# Fitting a nanobody to the SDC25 SH3 domain

A flat protein surface that mixes greasy and polar groups poses a problem of fit: a binder must cover the nonpolar side chains without crowding them or cutting polar groups off from hydrogen-bond partners. The site here, on the SH3 domain of the *Saccharomyces cerevisiae* guanine nucleotide exchange factor SDC25, offers such a mixture, mostly along β-strands.

Target sequence: QPIDVVECTYQYFTKSQNKLSLRVGDLIYVLTKGSNGWWDGVLIRHSANNNNNSLILDRGWFPPSFTRSILN

Starting nanobody: QVQLVESGGGSVQAGGSLRLSCAASGTISNIILMGWFRQAPGKEREGVAALLTLVDRTYYADSVKGRFTVSLDNAKNTVYLQMNSLKPEDTALYYCAATSLSGTRFTFTGEPDYWGQGTQVTVSA

A model of the two together, with the target as the first chain:
């Protein structure tokens, strides 16, 4: 069960395999808010290619300051 | 385990409407994405419509935008596909599908975790 749902508001690029690269508009289902300030979550990204409901899911750590909560 | 049971398929003339239903049961609390795929004879299976279960976000294939609407009834754990202005090219076997939050890494266009048996939609000219 996610504890928050956030939307990326500012691009973040990384090559680390355990971290998420974020594009504006990405959604992340937050699993853990780490004590070091990084959050762990599942990224959900809508692919622009072909638009046949191609959704990308990826899991990793991300900087929450690049996001805003959209969970009620 | 999650079980998905589709209903509502059938035959209709072009311009008509059908409403598909997909009832979900089992350990459904971890489902984060539900949607519909279809496969026409001689073609690969394609995504039609999907929704996120925790926030108000829906996604549609370009070929169905404005004609199809996906929705979720949380009280019944049932996802619907309202299909209006049907065309012969919508003829296909339609599958309900679901993706759970399992905590493992997923790659792009990964297959849904759960599939229904499919329900046939046939649209006559």
């Amino acid at each position: 069960q996610p504890i928050d749902v956030v939307e990326c508001t500012y691009q973040y690029f990384t090559k680390s395999q355990n971290k998420l690269s974020l594009r504006v508009g990405d959604l992340i289902y937050v699993l853990t808010k780490g004590s070091n300030g990084w959050w762990d979550g599942v990224l959900i990204r809508h692919s622009a290619n072909n638009n046949n409901n191609s959704l990308i899911l990826d899991r990793g750590w991300f900087p929450p300051s690049f996001t805003r909560s959209i969970l009620n | 385990q999650v079980q998905l049971v589709e209903s509502g398929g059938g035959s209709v003339q072009a311009g008509g409407s059908l409403r598909l239903s997909c009832a979900a049961s089992g350990t459904i609390s971890n489902i984060i994405l539900m949607g519909w795929f279809r496969q026409a004879p001689g073609k690969e299976r394609e995504g039609v419509a999907a929704l996120l279960t925790l926030v108000d976000r829906t996604y549609y294939a370009d070929s169905v935008k404005g004609r199809f609407t996906v929705s979720l009834d949380n009280a019944k754990n049932t996802v619907y596909l309202q299909m209006n202005s049907l065309k012969p090219e919508d003829t296909a076997l339609y599958y309900c599908a679901a993706t759970s939050l399992s905590g493992t890494r997923f790659t792009f266009t990964g297959e849904p975790d759960y599939w229904g048996q499919g329900t046939q939609v046939t649209v006559s000219a």

Numbering runs sequentially along each chain, with no antibody scheme. Every structure, and every gain, loss or tie described here, is a computational estimate and not a measurement.

At the start, the nanobody's CDR1 meets target Gln1, Tyr29 and Leu55. CDR2 spreads from target Pro2, Val5 and Ile70 across to Ile44 and His46, with binder Arg57 forming a salt bridge to target Glu7. CDR3 covers target Pro2, Leu31 and Leu57.

## Around the rim of the site

The first candidate, p.Tyr59Gln+p.Phe106Trp, has weaker predicted binding than the starting design. Originally, CDR2 Tyr59 rests against target His46 and Leu55, and CDR3 Phe106 against target Leu57. The altered nanobody cannot be placed reliably. Losing a ring at 59 or enlarging one at 106 could be responsible, and this pairing cannot separate them.

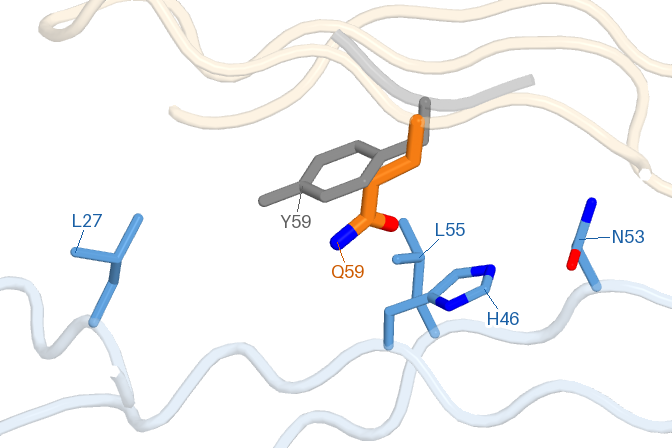
The p.Tyr59Gln replacement near target Leu27, His46, Asn53 and Leu55, with the old side chain gray, the new one orange and target residues blue. Dashes in these pictures mark polar contacts in a single prediction; the text follows the consensus of the predictions, so the two can differ.

With p.Thr109Tyr in CDR3, predicted binding is about the same. The threonine has no lasting contact, and the tyrosine only grazes target Ser54, so the added ring seems to find little to cover.

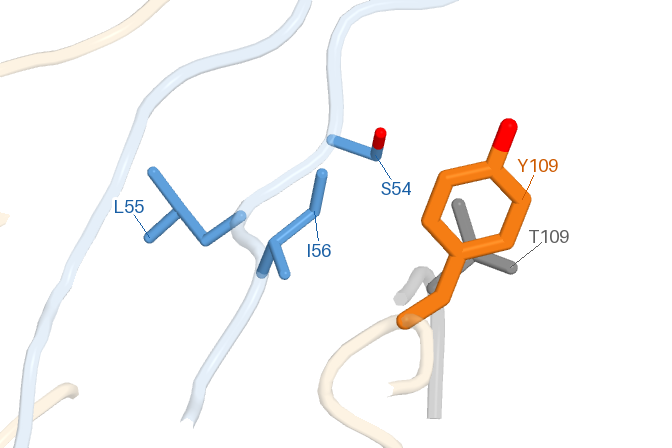
Position 109 in p.Thr109Tyr, beside target Ser54, Leu55 and Ile56.

The CDR1 replacement p.Ser29Asn also scores level with the starting design. Both residues make a backbone hydrogen bond with target Gln1, a link that probably depends little on which small polar side chain is present.

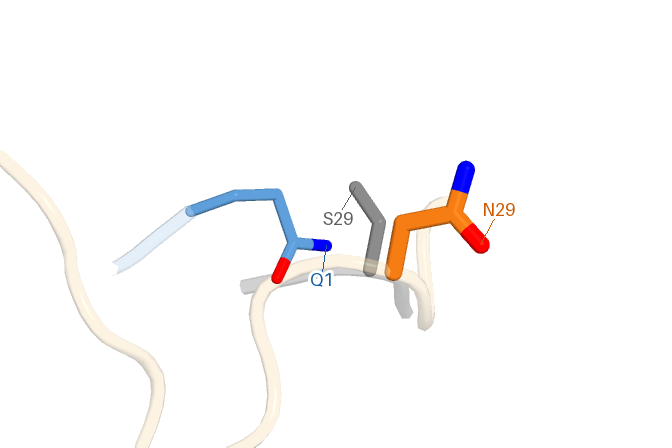
The p.Ser29Asn replacement next to target Gln1.

Next, p.Arg105Tyr leaves the modelled interaction essentially unchanged. Neither side chain at this CDR3 position holds on to the target, which would explain why trading a positive charge for a ring matters so little.

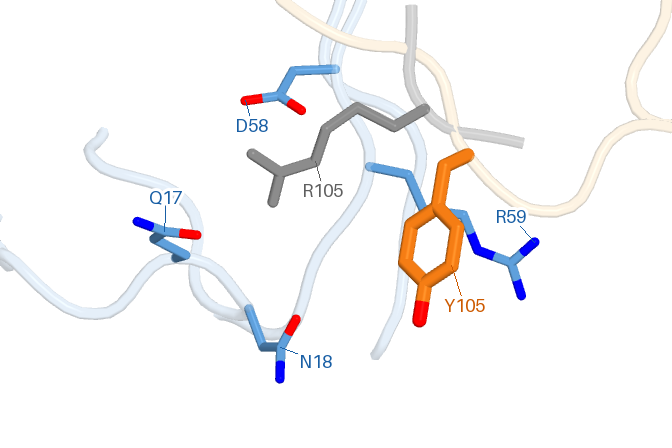
A view of p.Arg105Tyr with target Gln17, Asn18, Asp58 and Arg59.

In CDR1, p.Ile32Val is expected neither to help nor to hurt. Isoleucine lies against target Tyr29; valine, one carbon smaller, keeps that contact and adds a backbone hydrogen bond to the same residue. Either branched side chain appears sufficient, and the isoleucine stays.

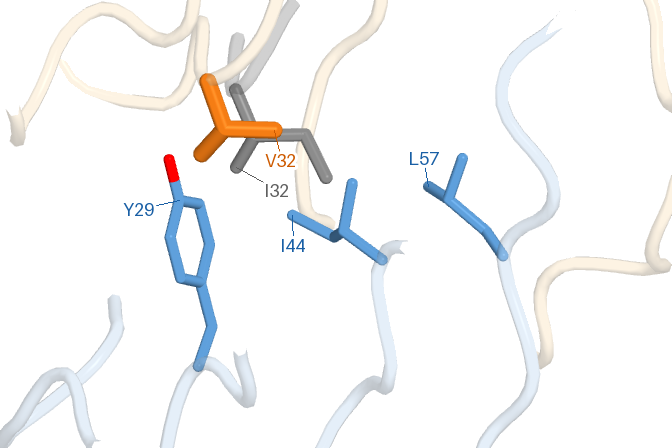
Target Tyr29, Ile44 and Leu57 around p.Ile32Val.

## CDR3 and CDR2 over the nonpolar strands

Predicted binding is weaker with p.Leu101Arg. This CDR3 leucine sits against target Pro2 and Leu31, and with arginine no dependable bound arrangement emerges. A likely reason is that these hydrocarbon neighbours offer nothing to compensate a charged group for the water it loses.

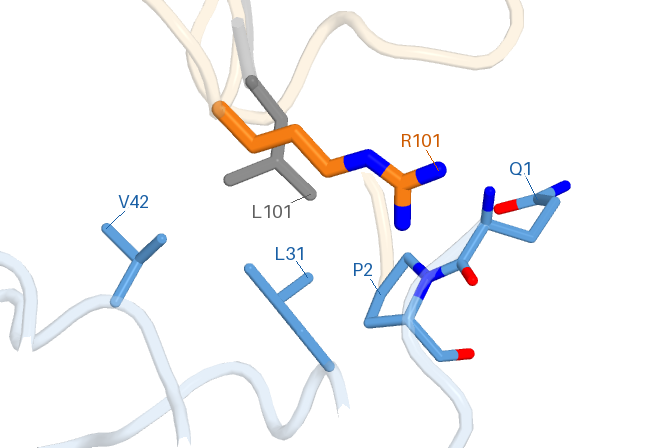
The p.Leu101Arg replacement among target Gln1, Pro2, Leu31 and Val42.

The candidate p.Phe108Trp scores about even with the best design so far, still the starting nanobody. The CDR3 phenylalanine only brushes target Ser54, whereas tryptophan lies against target Val42. The new nonpolar contact brings no clear predicted benefit, and the contacts do not show why.

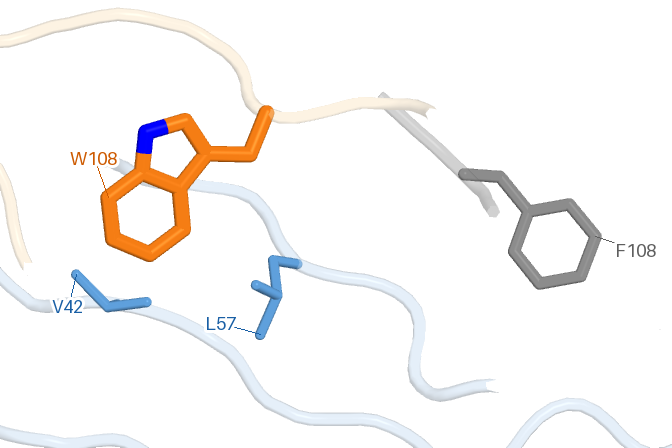
Target Val42 and Leu57 with p.Phe108Trp, the old binder laid onto the new pose.

Back at position 105, p.Arg105Leu makes no appreciable difference to predicted binding. Leucine, like arginine and tyrosine, finds no consistent partner on the target. With charged, aromatic and aliphatic residues all equivalent, this position seems to lie outside the working interface.

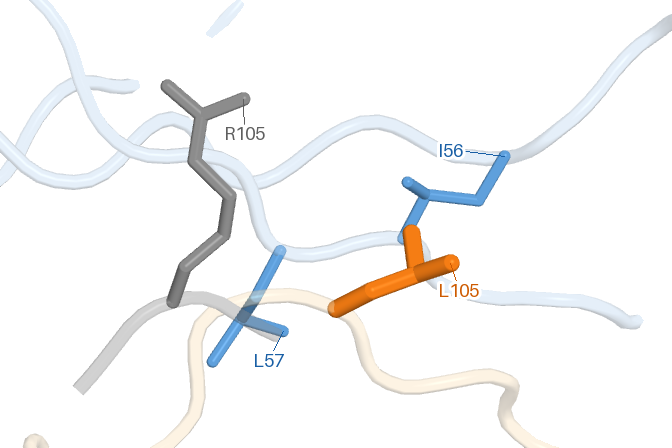
Target Ile56 and Leu57 with p.Arg105Leu, the old binder laid onto the new pose.

The modelled interaction gets weaker with p.Val55Tyr. The CDR2 valine nestles against target Val5 and Ile70, while the tyrosine variant has no trustworthy placement. Tyrosine is much longer and carries a hydroxyl, so it may not fit a spot that suits a compact nonpolar group.

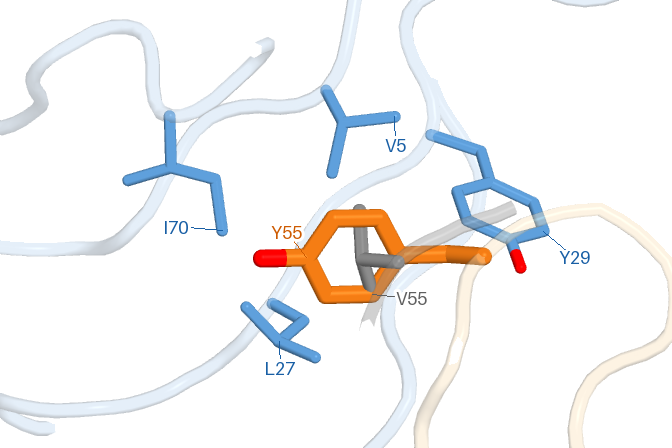
The p.Val55Tyr replacement with target Val5, Leu27, Tyr29 and Ile70.

## The face around target His46 and Ile44

For p.Tyr59Phe, predicted binding holds steady. Phenylalanine preserves the contacts with target His46 and Leu55, suggesting that the hydroxyl is dispensable here. Elsewhere, binder Leu52 reaches target Tyr29 and binder Val55 reaches target Leu71, without a net advantage.

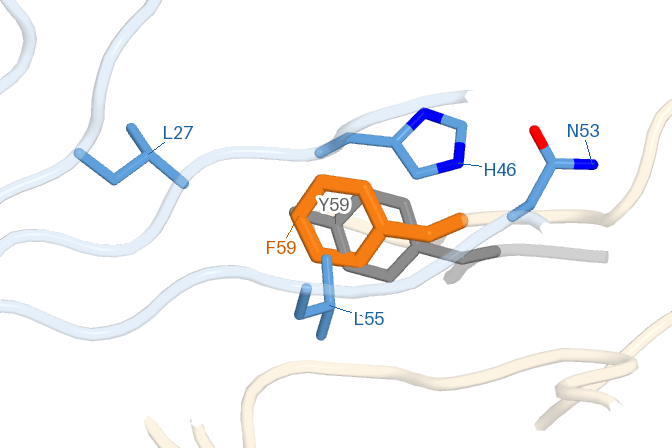
Position 59 in p.Tyr59Phe, near target Leu27, His46, Asn53 and Leu55.

The paired candidate p.Leu33Tyr+p.Gly110Ser scores above the starting nanobody and becomes the best design so far. In CDR1, Leu33 touches only target Leu55. Tyr33 keeps that contact, lies against target His46, and hydrogen-bonds to both His46 and the backbone of target Asn53. A ring tipped with a hydroxyl plausibly suits this partly greasy, partly polar patch.

In CDR3, Gly110 has no stable contact, whereas Ser110 makes a main-chain hydrogen bond with the backbone of target Leu55. That target leucine also gains binder Thr99 as a neighbour and loses binder Tyr59, while binder Leu52 loses its packing against target Ile44. Both replacements are carried forward, and neither can be credited alone.

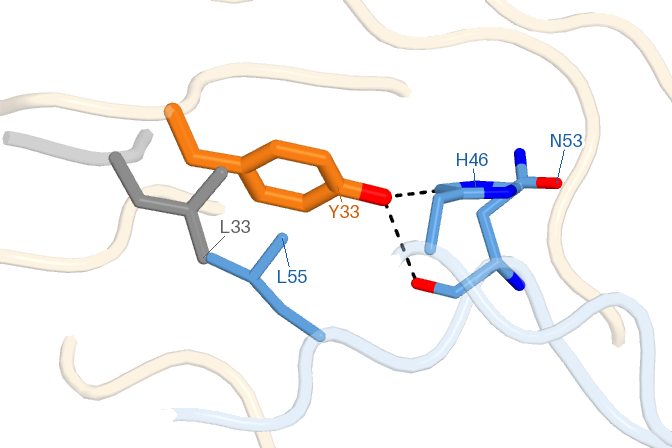
The p.Leu33Tyr replacement facing target His46, Asn53 and Leu55.

On this new background, p.Tyr59Trp gives much the same predicted binding. Both rings rest on target His46. Binder Ile32, Glu44 and Leu52 pick up contacts with target Tyr29, Asn52 and Leu27 respectively, while binder Thr99 leaves target Leu55. Position 59 apparently accepts aromatic rings of different sizes, and tyrosine is retained.

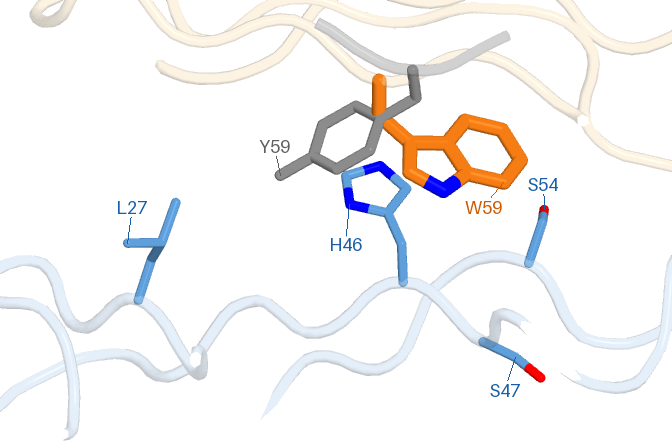
A view of p.Tyr59Trp with target Leu27, His46, Ser47 and Ser54.

The CDR3 replacement p.Thr107Val ties with the best design so far. Threonine skims target Leu57 and Asp58, and valine skims only Leu57. Exchanging a hydroxyl for a methyl probably counts for little at such a glancing contact.

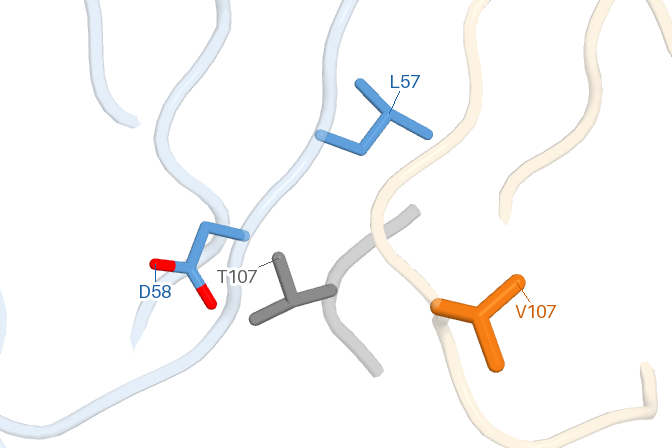
The p.Thr107Val replacement beside target Leu57 and Asp58.

With p.Leu52Phe, predicted binding is stronger, and the replacement is kept. The CDR2 leucine makes only slight contact with target Leu27, Tyr29 and Ile44; phenylalanine settles against Leu27 and Ile44, so its broader ring seems to fill spare room. Binder Tyr33 also reaches target Ile44, and binder Ile32 and Thr53 gain backbone hydrogen bonds with target Tyr29. Binder Leu54 and Thr99 lose their contacts with target Tyr29 and Leu55, respectively.

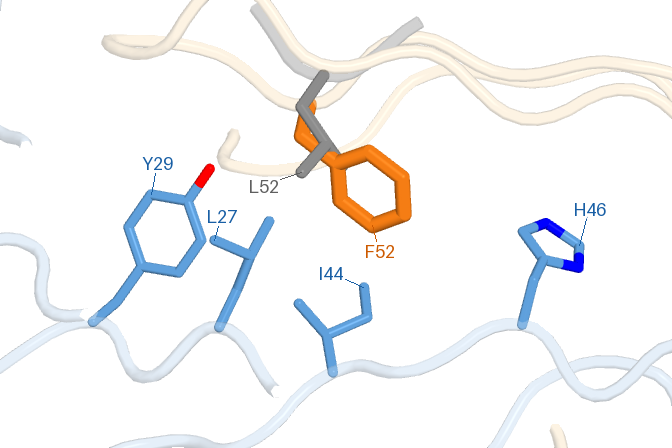
Target Leu27, Tyr29, Ile44 and His46 around p.Leu52Phe.

At the same position, p.Phe52Asn scores far below the best design so far. The phenylalanine bridges target Leu27 and Ile44, but with asparagine the complex has no reliable model. A short polar amide would cover this patch poorly and find few hydrogen-bond partners on it. Together, the three residues suggest that the site rewards nonpolar bulk.

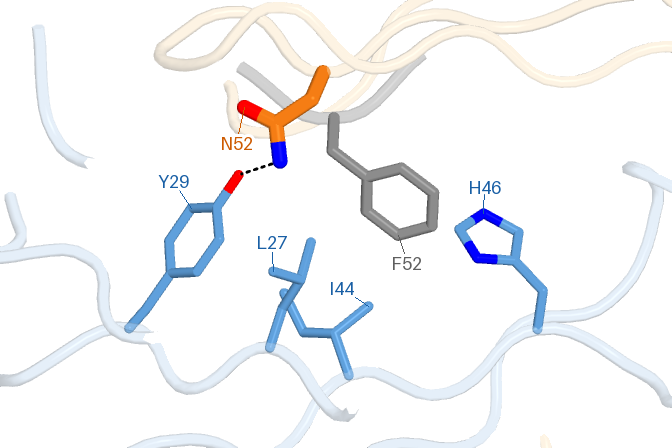
The p.Phe52Asn replacement facing target Leu27, Tyr29, Ile44 and His46.

## Along the CDR3 loop

The replacement p.Ser110Trp is expected to hurt. By this stage Ser110 only lightly touches target Leu55, and tryptophan does little more, brushing Leu55 and Ile56. Binder Ser29 and Leu101 gain contacts with target Gln1, and binder Phe52 with target His46, but binder Leu54 comes away from target Val5 and Leu71. The bulky ring may shift the whole nanobody at the expense of CDR2.

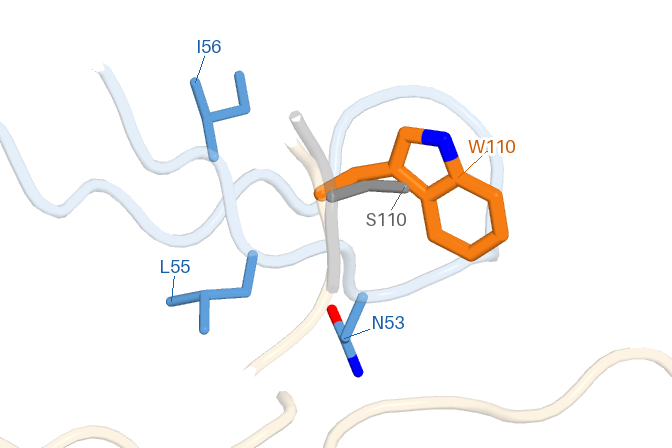
Position 110 in p.Ser110Trp, near target Asn53, Leu55 and Ile56.

Predicted binding stays roughly where it is with p.Leu101Ile. Both isomers contact target Pro2, Tyr29, Leu31 and Val42, and binder Leu54 regains target Tyr29. Set beside the arginine result, this suggests that nonpolar character matters more here than branching. Leucine remains.

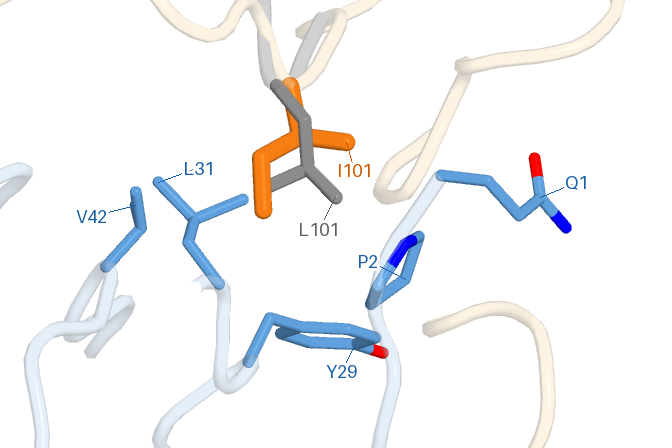
The p.Leu101Ile replacement among target Gln1, Pro2, Tyr29, Leu31 and Val42.

The modelled interaction gets much stronger with p.Thr99Val, which is carried forward. Both residues lie against target Leu57, but valine presents a methyl where threonine has a hydroxyl, plausibly a better match for a leucine neighbour. Framework Gly47 also gains a main-chain hydrogen bond with the backbone of target Asn53. These modest contact changes do not fully explain so large a predicted gain.

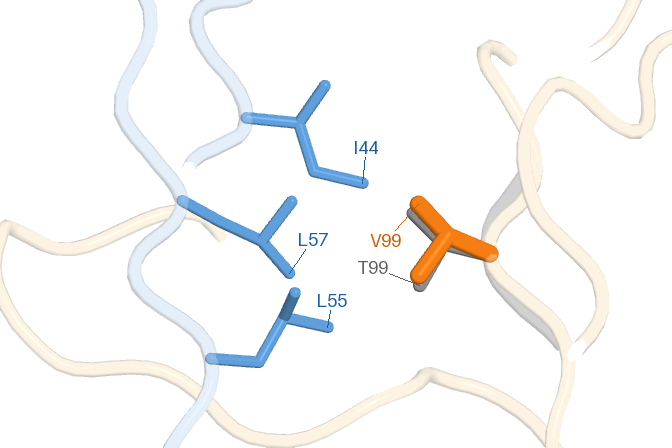
Target Ile44, Leu55 and Leu57 around p.Thr99Val.

## What the predictions favor

The best design overall is p.Leu33Tyr+p.Leu52Phe+p.Thr99Val+p.Gly110Ser. It scores far above the starting nanobody, although its modelled interface is only moderately certain.

Final sequence: QVQLVESGGGSVQAGGSLRLSCAASGTISNIIYMGWFRQAPGKEREGVAALFTLVDRTYYADSVKGRFTVSLDNAKNTVYLQMNSLKPEDTALYYCAAVSLSGTRFTFTSEPDYWGQGTQVTVSA

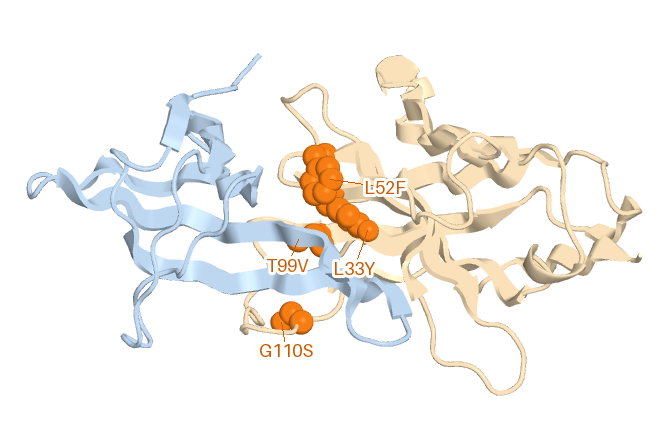
The final complex, with the target pale blue, the binder pale orange and the side chains that differ from the start as orange spheres.

The predictions favor nonpolar side chains sized to each patch: phenylalanine at binder 52 over target Leu27 and Ile44, valine at 99 against target Leu57, leucine or isoleucine at 101 over target Pro2, Leu31 and Val42, and compact valine at 55 against target Val5 and Ile70. Isoleucine or valine serves at binder 32, beside target Tyr29.

Around target His46, they favor an aromatic residue at binder 59 and tyrosine at 33, though the latter's benefit is seen only together with Ser110. Binder Leu54 against target Pro2, Val5 and Leu71, and the salt bridge from binder Arg57 to target Glu7, also support the modelled interface, but neither position is varied.

The replacements tried at binder 29, 105, 107, 108 and 109 offer little. The computed results argue against a small polar residue at 52, a positive charge at 101, and a large ring at 55 or 110.